The target was a GNAT family acetyltransferase from Actinomycetaceae.

Target sequence: MAIKIVNEASKVVVDGMNRLLPQLSSSATSMSEEDVARFLEQPSTTLFVYTPDDDPDNILGMLTLVVFEIPTGIRAWVEDVVVAEETRGQGAGRQLVDASVEYAHKIGAKTVDLTSRPTREAANRLYRRTGFEQRETNVYRYNC

Starting binder: EEERLNAEEAAKKFRREARAKGYSEERIEDILFDYDLYLSSGKYYAILKEDKNGLYFELRKKQ

A model of the two together, with the target as the first chain:
Amino acid sequence: MAIKIVNEASKVVVDGMNRLLPQLSSSATSMSEEDVARFLEQPSTTLFVYTPDDDPDNILGMLTLVVFEIPTGIRAWVEDVVVAEETRGQGAGRQLVDASVEYAHKIGAKTVDLTSRPTREAANRLYRRTGFEQRETNVYRYNC
Amino acid sequence: EEERLNAEEAAKKFRREARAKGYSEERIEDILFDYDLYLSSGKYYAILKEDKNGLYFELRKKQ
């Protein structure tokens, strides 16, 4: 299994993302090749994918890392982690998270953040074990 | 017949049974993370099973 960064939209990437998106949201709309290209062109986003070594076109997981620079440094956020049903139990999620953190460190990010509901006990255990610290702060949402 | 597990129940049962079978804590938590990506939505329940490759969950969508 390998973790790779996707730099270009292609039929393989579009098809792979569209197989995984419904697991993130039951109301997810399929992305066109133009949508994926626009997503990948953003300088702030990096898409990581999880693929078999012998079938690198078979996208079995993905993670989006959002990276931005503000006056106090480069910051990164993990978003939209998903793995295919057939890869559950292989540690794909941890490998995607680890790869994104390693990349963020390499490019000089000051921190890597994520949000996780307190009730996600298994996820929160893994985040703590892999080096994330729980912050004591509020997250506020404005609905437009 | 088969015990239907929510996220909390699945994690507790898996940890107990996997420890008894000698799984490392690292392997246990890596496995549970991947299943939590689905179980945390509340749209699935889990059934703990075992085959020649070890313990796994069969995930089924709730009605």

All structures and binding outcomes here were predicted by computation, and none was measured.

## Variant 1: p.Tyr38Leu

Computed binding went up with p.Tyr38Leu, in the binder's second helix. Tyrosine had hydrogen-bonded to the target's Gln23 and Val83 backbone and leaned on Arg88, whereas leucine simply rested against Val83 and Glu85. Binder Leu59 also gained a backbone hydrogen bond to target Glu85, so the smaller side chain may have let the binder settle better. This variant became the template, the running best on which further changes were made.

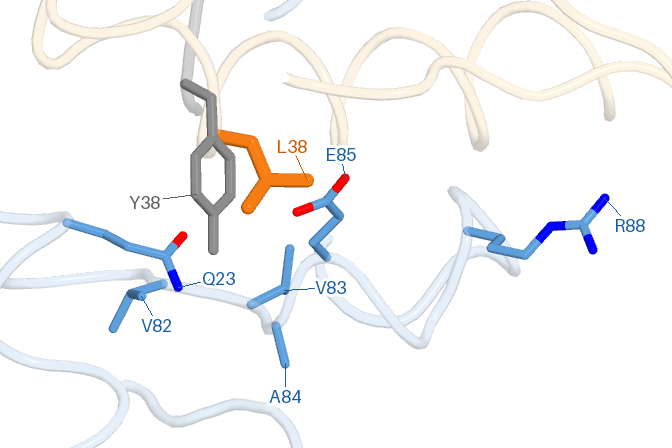
The p.Tyr38Leu change, with the old side chain gray, the new one orange, and target residues including Gln23, Val83, Glu85 and Arg88 blue. Dashes in these pictures mark polar contacts in a single prediction; the description keeps to bonds found in a majority of the models.

## Variant 2: p.Phe33Val

In the same helix, p.Phe33Val sent computed binding sharply down. The ring had lain among the target's Gly93, Val97, Ala123, Leu126 and Tyr127, while valine reached only Ala122, Ala123 and Leu126. It probably left this hydrophobic pocket underfilled.

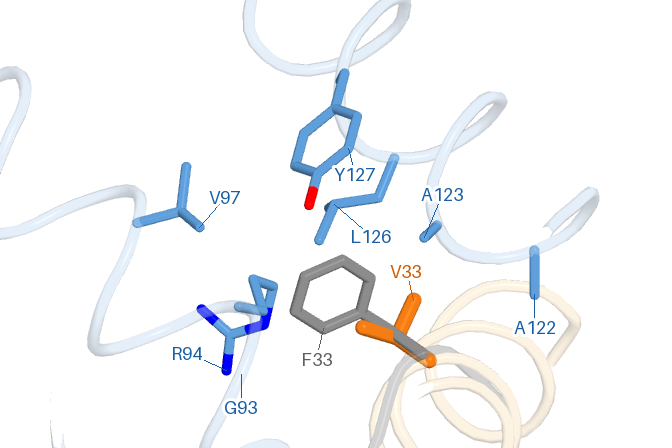
The p.Phe33Val change among target Gly93, Val97, Ala123, Leu126 and Tyr127.

## Variant 3: p.Glu26Lys/p.Leu59Tyr

Together, p.Glu26Lys/p.Leu59Tyr, in the second helix and second strand, took computed binding far down. Glu26 had formed a salt bridge with target Arg129, but lysine put a positive charge beside target Arg94. Tyr59 still touched target Glu85 without leucine's backbone hydrogen bond. Charge repulsion was a plausible cause, though either change could have contributed.

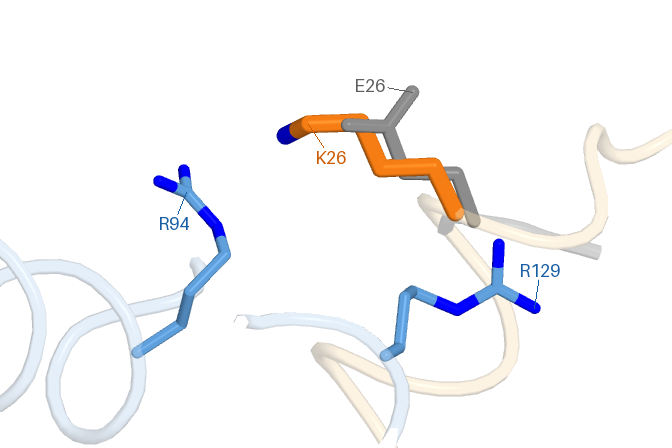
The p.Glu26Lys change beside target Arg94 and Arg129.

## Variant 4: p.Asp51Arg/p.Leu59Tyr

Computed binding went down steeply for p.Asp51Arg/p.Leu59Tyr, and the binder could not be placed reliably. In the template, Asp51 had reached from a binder loop to form a salt bridge with target Arg88. Reversing that charge may have hurt, but its effect could not be separated from that of the tyrosine.

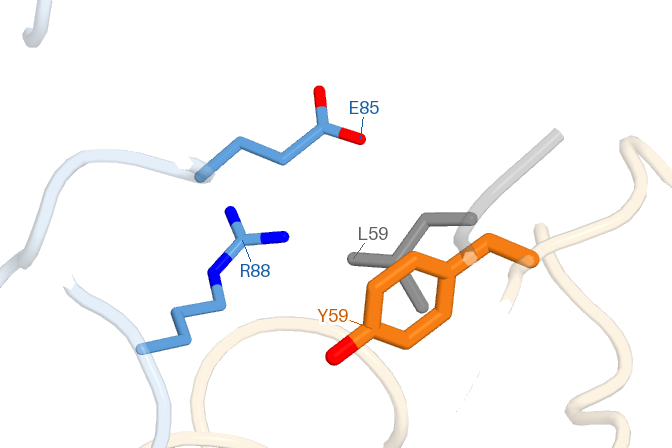
The p.Leu59Tyr change with target Glu85 and Arg88.

## Variant 5: p.Phe33Met

With p.Phe33Met, computed binding went a long way down. Methionine reached most of the same target residues, including Leu126 and Tyr127, but missed Val97, and binder Asp36 lost its salt bridge to target Arg120. Taken with the valine result, this suggested that the pocket preferred a broad, rigid ring over hydrophobicity alone.

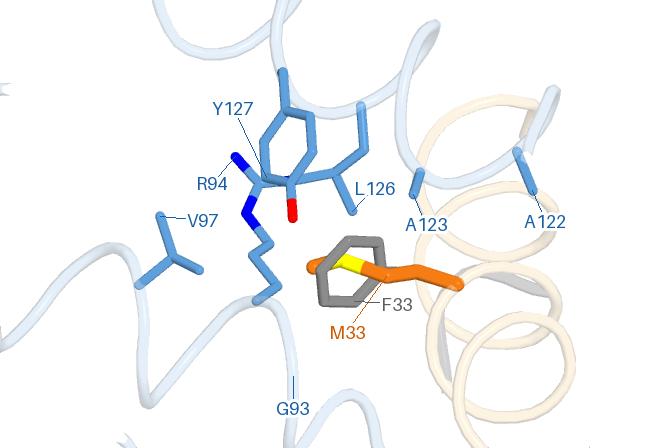
The p.Phe33Met change among target Gly93, Arg94, Val97, Leu126 and Tyr127.

## Variant 6: p.Leu59Phe

The strand change p.Leu59Phe left computed binding about level and was not kept. Phenylalanine stayed against target Glu85 but lost the backbone hydrogen bond. That bond therefore looked dispensable, and ring size alone seemed unlikely to explain the results with Tyr59 in the binder.

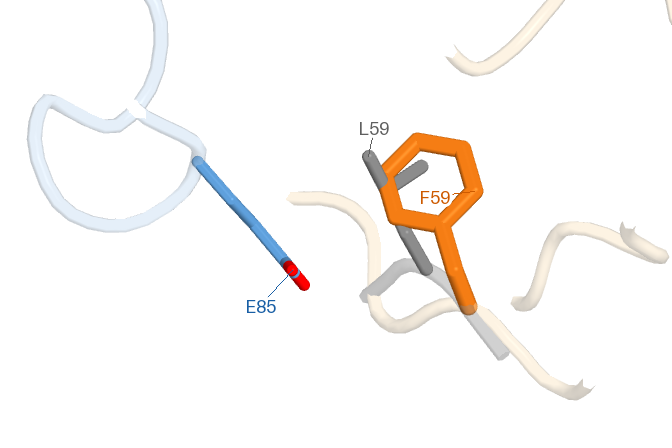
The p.Leu59Phe change next to target Glu85.

## Variant 7: p.Leu32Met

Back in the second helix, p.Leu32Met brought computed binding down. Both side chains only grazed target Ala122, so direct contacts offered no explanation. Nearby, target Arg129 switched its salt bridge from binder Glu26 to Glu29, perhaps reflecting a small shift of the helix.

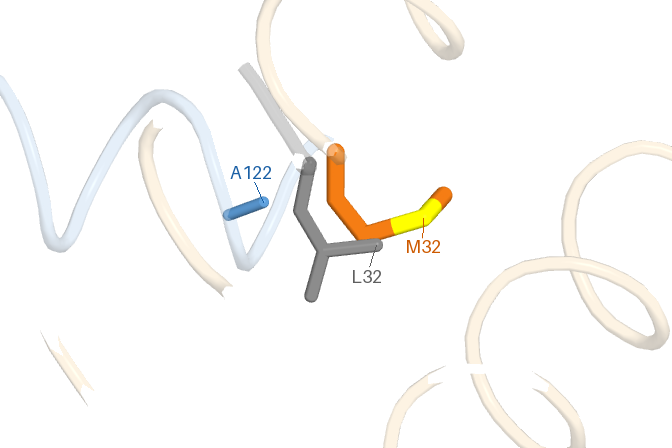
The p.Leu32Met change near target Ala122.

## Variant 8: p.Ile31Thr

Computed binding went up with p.Ile31Thr, also in the second helix. Isoleucine had merely rested on Gly89 in a target loop, while threonine kept that contact and added a hydrogen bond to its backbone. Glycine leaves its backbone accessible, which probably suited a small polar partner. Thr31 joined Leu38 in the template.

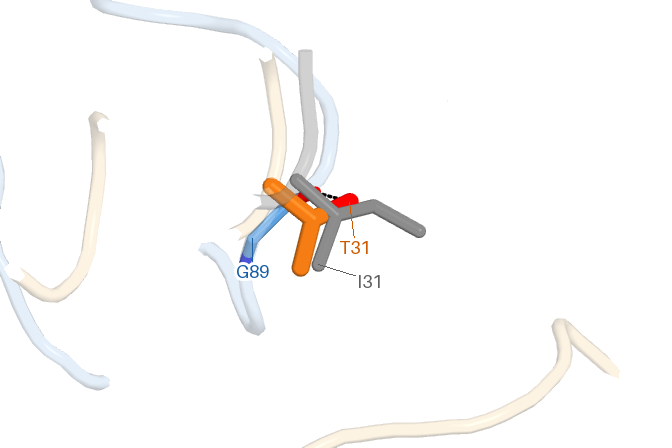
The p.Ile31Thr change against target Gly89.

## Variant 9: p.Arg4Phe

Little happened to computed binding with p.Arg4Phe, in a loop near the binder's N-terminus. Neither residue made lasting contact with the target, which likely explained why such different chemistry mattered so little. The template kept arginine.

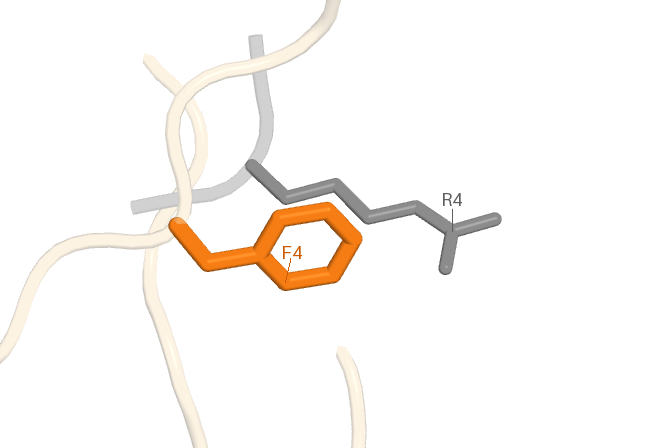
The p.Arg4Phe change, with no target residue near enough to draw.

## Variant 10: p.Leu32Glu

The p.Leu32Glu change drove computed binding far down and left no trustworthy model of the complex. Leucine had only brushed target Ala122, too slight a contact to account for this. It may instead have supported the binder's own fold, a job that flexible methionine and charged glutamate could both do less well.

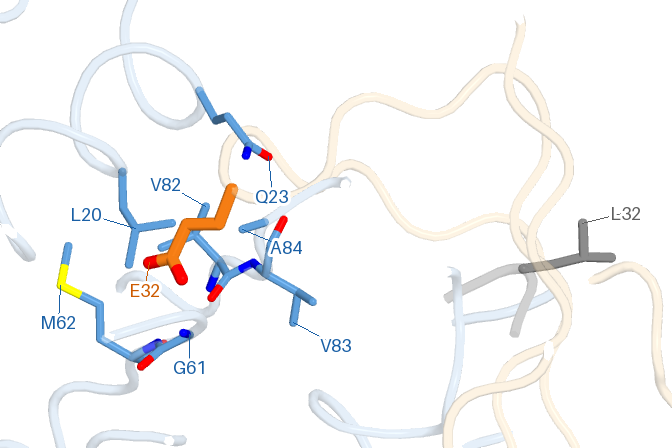
The p.Leu32Glu variant laid onto the template's pose, with target residues including Gln23, Met62, Val82 and Val83.

## Variant 11: p.Tyr56Phe

Computed binding held roughly steady after p.Tyr56Phe, in the second strand. Either ring lay against target Arg88, suggesting that the hydroxyl added little. The change was not carried forward.

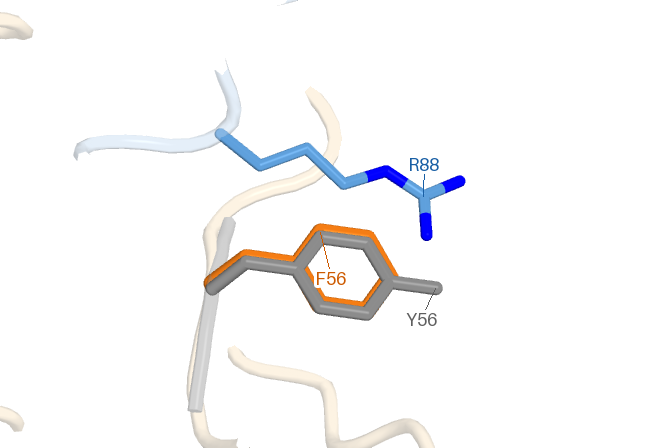
The p.Tyr56Phe change beside target Arg88.

## Variant 12: p.Leu37Asn/p.Ser40Asp

The second-helix pair p.Leu37Asn/p.Ser40Asp moved computed binding up. Leu37 had touched target Val82, whereas asparagine met the target's Gln23 and hydrogen-bonded to its Val81 backbone and Arg120. Ser40 had lacked a stable partner, but aspartate formed a salt bridge with target Arg120 as binder Asp36 lost its own. Polar pairing around this arginine probably helped, although neither change could be credited alone. Both entered the template.

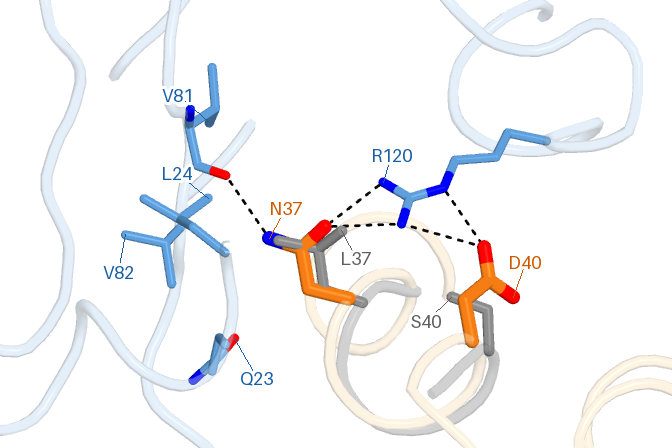
The p.Leu37Asn/p.Ser40Asp changes with target Gln23, Val81, Val82 and Arg120.

## Variant 13: p.Glu26Leu/p.Leu32Phe

For p.Glu26Leu/p.Leu32Phe, computed binding went down heavily, and no dependable bound arrangement emerged. The pair removed an acid beside target Arg129 and put a bulky ring at a binder position that had already proved sensitive. Either or both could have been responsible.

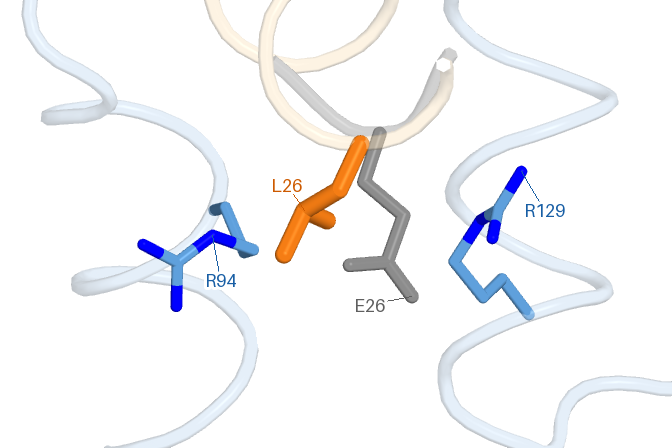
The p.Glu26Leu change near target Arg94 and Arg129.

## Variant 14: p.Asn37Glu

Computed binding went sharply down with p.Asn37Glu. Asparagine's hydrogen bonds disappeared, and glutamate only skimmed the target's Leu24, Val81 and Arg120. Binder Asp40 also lost its salt bridge to that arginine. Glutamate is longer and cannot donate a hydrogen bond to a backbone carbonyl, which may have outweighed any attraction to the nearby positive charge.

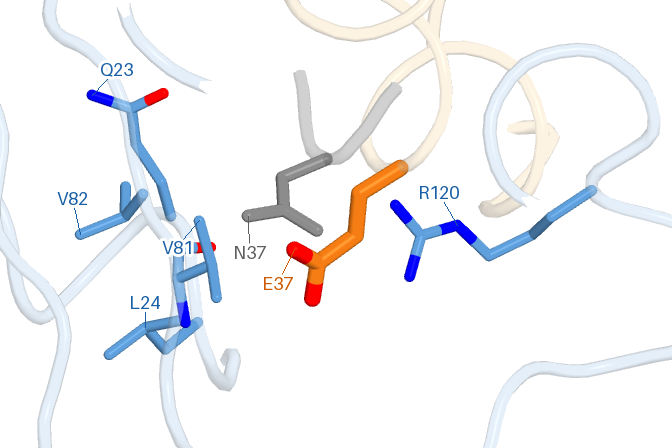
The p.Asn37Glu change among target Gln23, Leu24, Val81 and Arg120.

## Variant 15: p.Ser41Met

Further along the second helix, p.Ser41Met pushed computed binding far down. Serine had made no consistent target contact, while methionine reached the target's loop residues Ser25 and Ser26. However, binder Thr31 lost its hydrogen bond to target Gly89, and binder Asp34 lost its packing against target Gly89 and Gly91. The added bulk may have levered the helix away from more useful contacts.

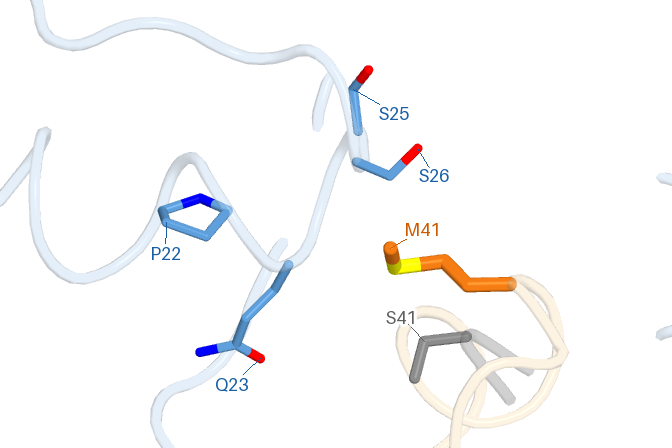
The p.Ser41Met change beside target Pro22, Gln23, Ser25 and Ser26.

## Variant 16: p.Glu29Val

With p.Glu29Val, in the second helix, computed binding was essentially unchanged. Valine gave up glutamate's salt bridge to target Arg125 but still touched the target's Ala122 and Arg125 and added Leu126. Binder Glu25 took over the salt bridge, possibly offsetting the loss. The template retained Glu29.

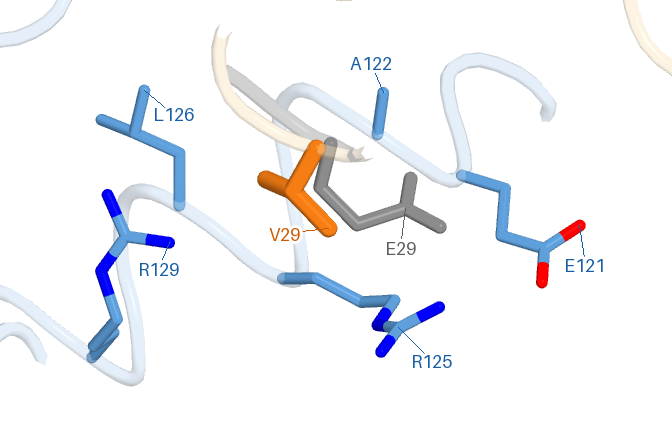
The p.Glu29Val change with target Ala122, Arg125 and Leu126.

## Variant 17: p.Thr31Ile/p.Asn37Leu

Restoring two starting residues through p.Thr31Ile/p.Asn37Leu sent computed binding down. Isoleucine still touched target Gly89, and leucine lay against target Val81 and Val83, but the hydrogen bonds from both positions were gone. This supported the value of polar contacts here without showing how much each contributed.

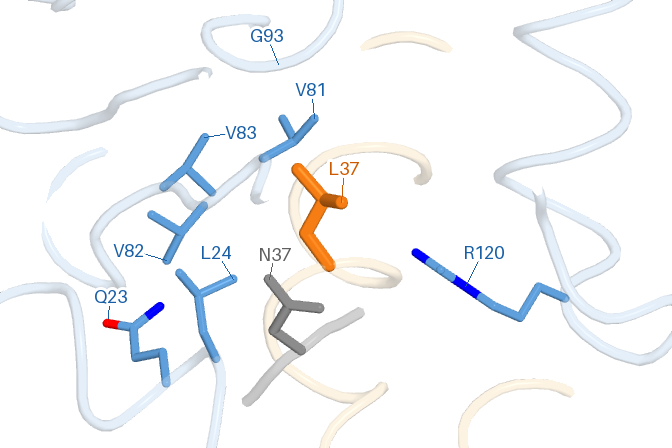
The p.Asn37Leu change among target Gln23, Val81, Val83 and Arg120.

## The final design and what the predictions favored

The best design was variant 12, carrying p.Ile31Thr/p.Leu37Asn/p.Tyr38Leu/p.Ser40Asp. Its computed binding was far above that of the starting binder, and its interface was predicted with confidence.

Final binder: EEERLNAEEAAKKFRREARAKGYSEERIEDTLFDYDNLLDSGKYYAILKEDKNGLYFELRKKQ

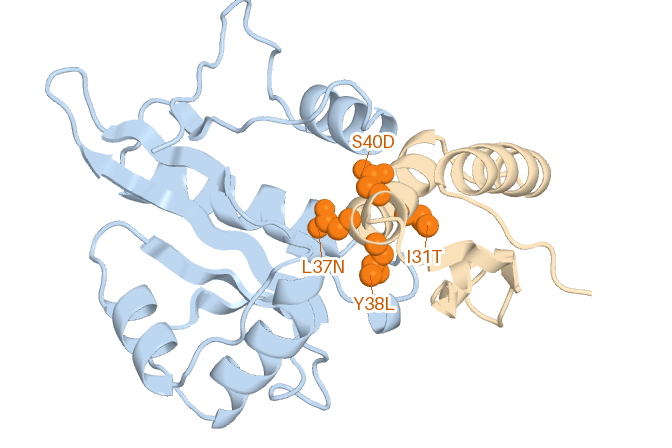
The final complex, with the target pale blue, the binder pale orange and the side chains that differ from the start as orange spheres.

The predictions favored an interface carried by the binder's second helix, with aromatic Phe33 filling the pocket by target Ala123, Leu126 and Tyr127. Short polar side chains suited the accessible target backbone: binder Thr31 bonded to target Gly89, and binder Asn37 to target Val81. Binder Asp34, which was never varied, bonded to the backbone of target Gly91, Ala92 and Gly93. At binder position 38, leucine was preferred to tyrosine.

Acidic binder residues complemented the target's arginines in the model, with Asp30 meeting Arg94 and Arg129, Asp40 meeting Arg120, and Asp51 meeting Arg88, though none was tested alone. Binder positions 4, 29 and 56 tolerated the changes tried, and 59 accepted phenylalanine.

The predictions argued against removing the binder's ring at 33, replacing Leu32, or placing glutamate at 37 or methionine at 41. Positive charges at 26 or 51, facing the target's arginines, also looked best avoided, though that evidence came only from variants that also carried p.Leu59Tyr.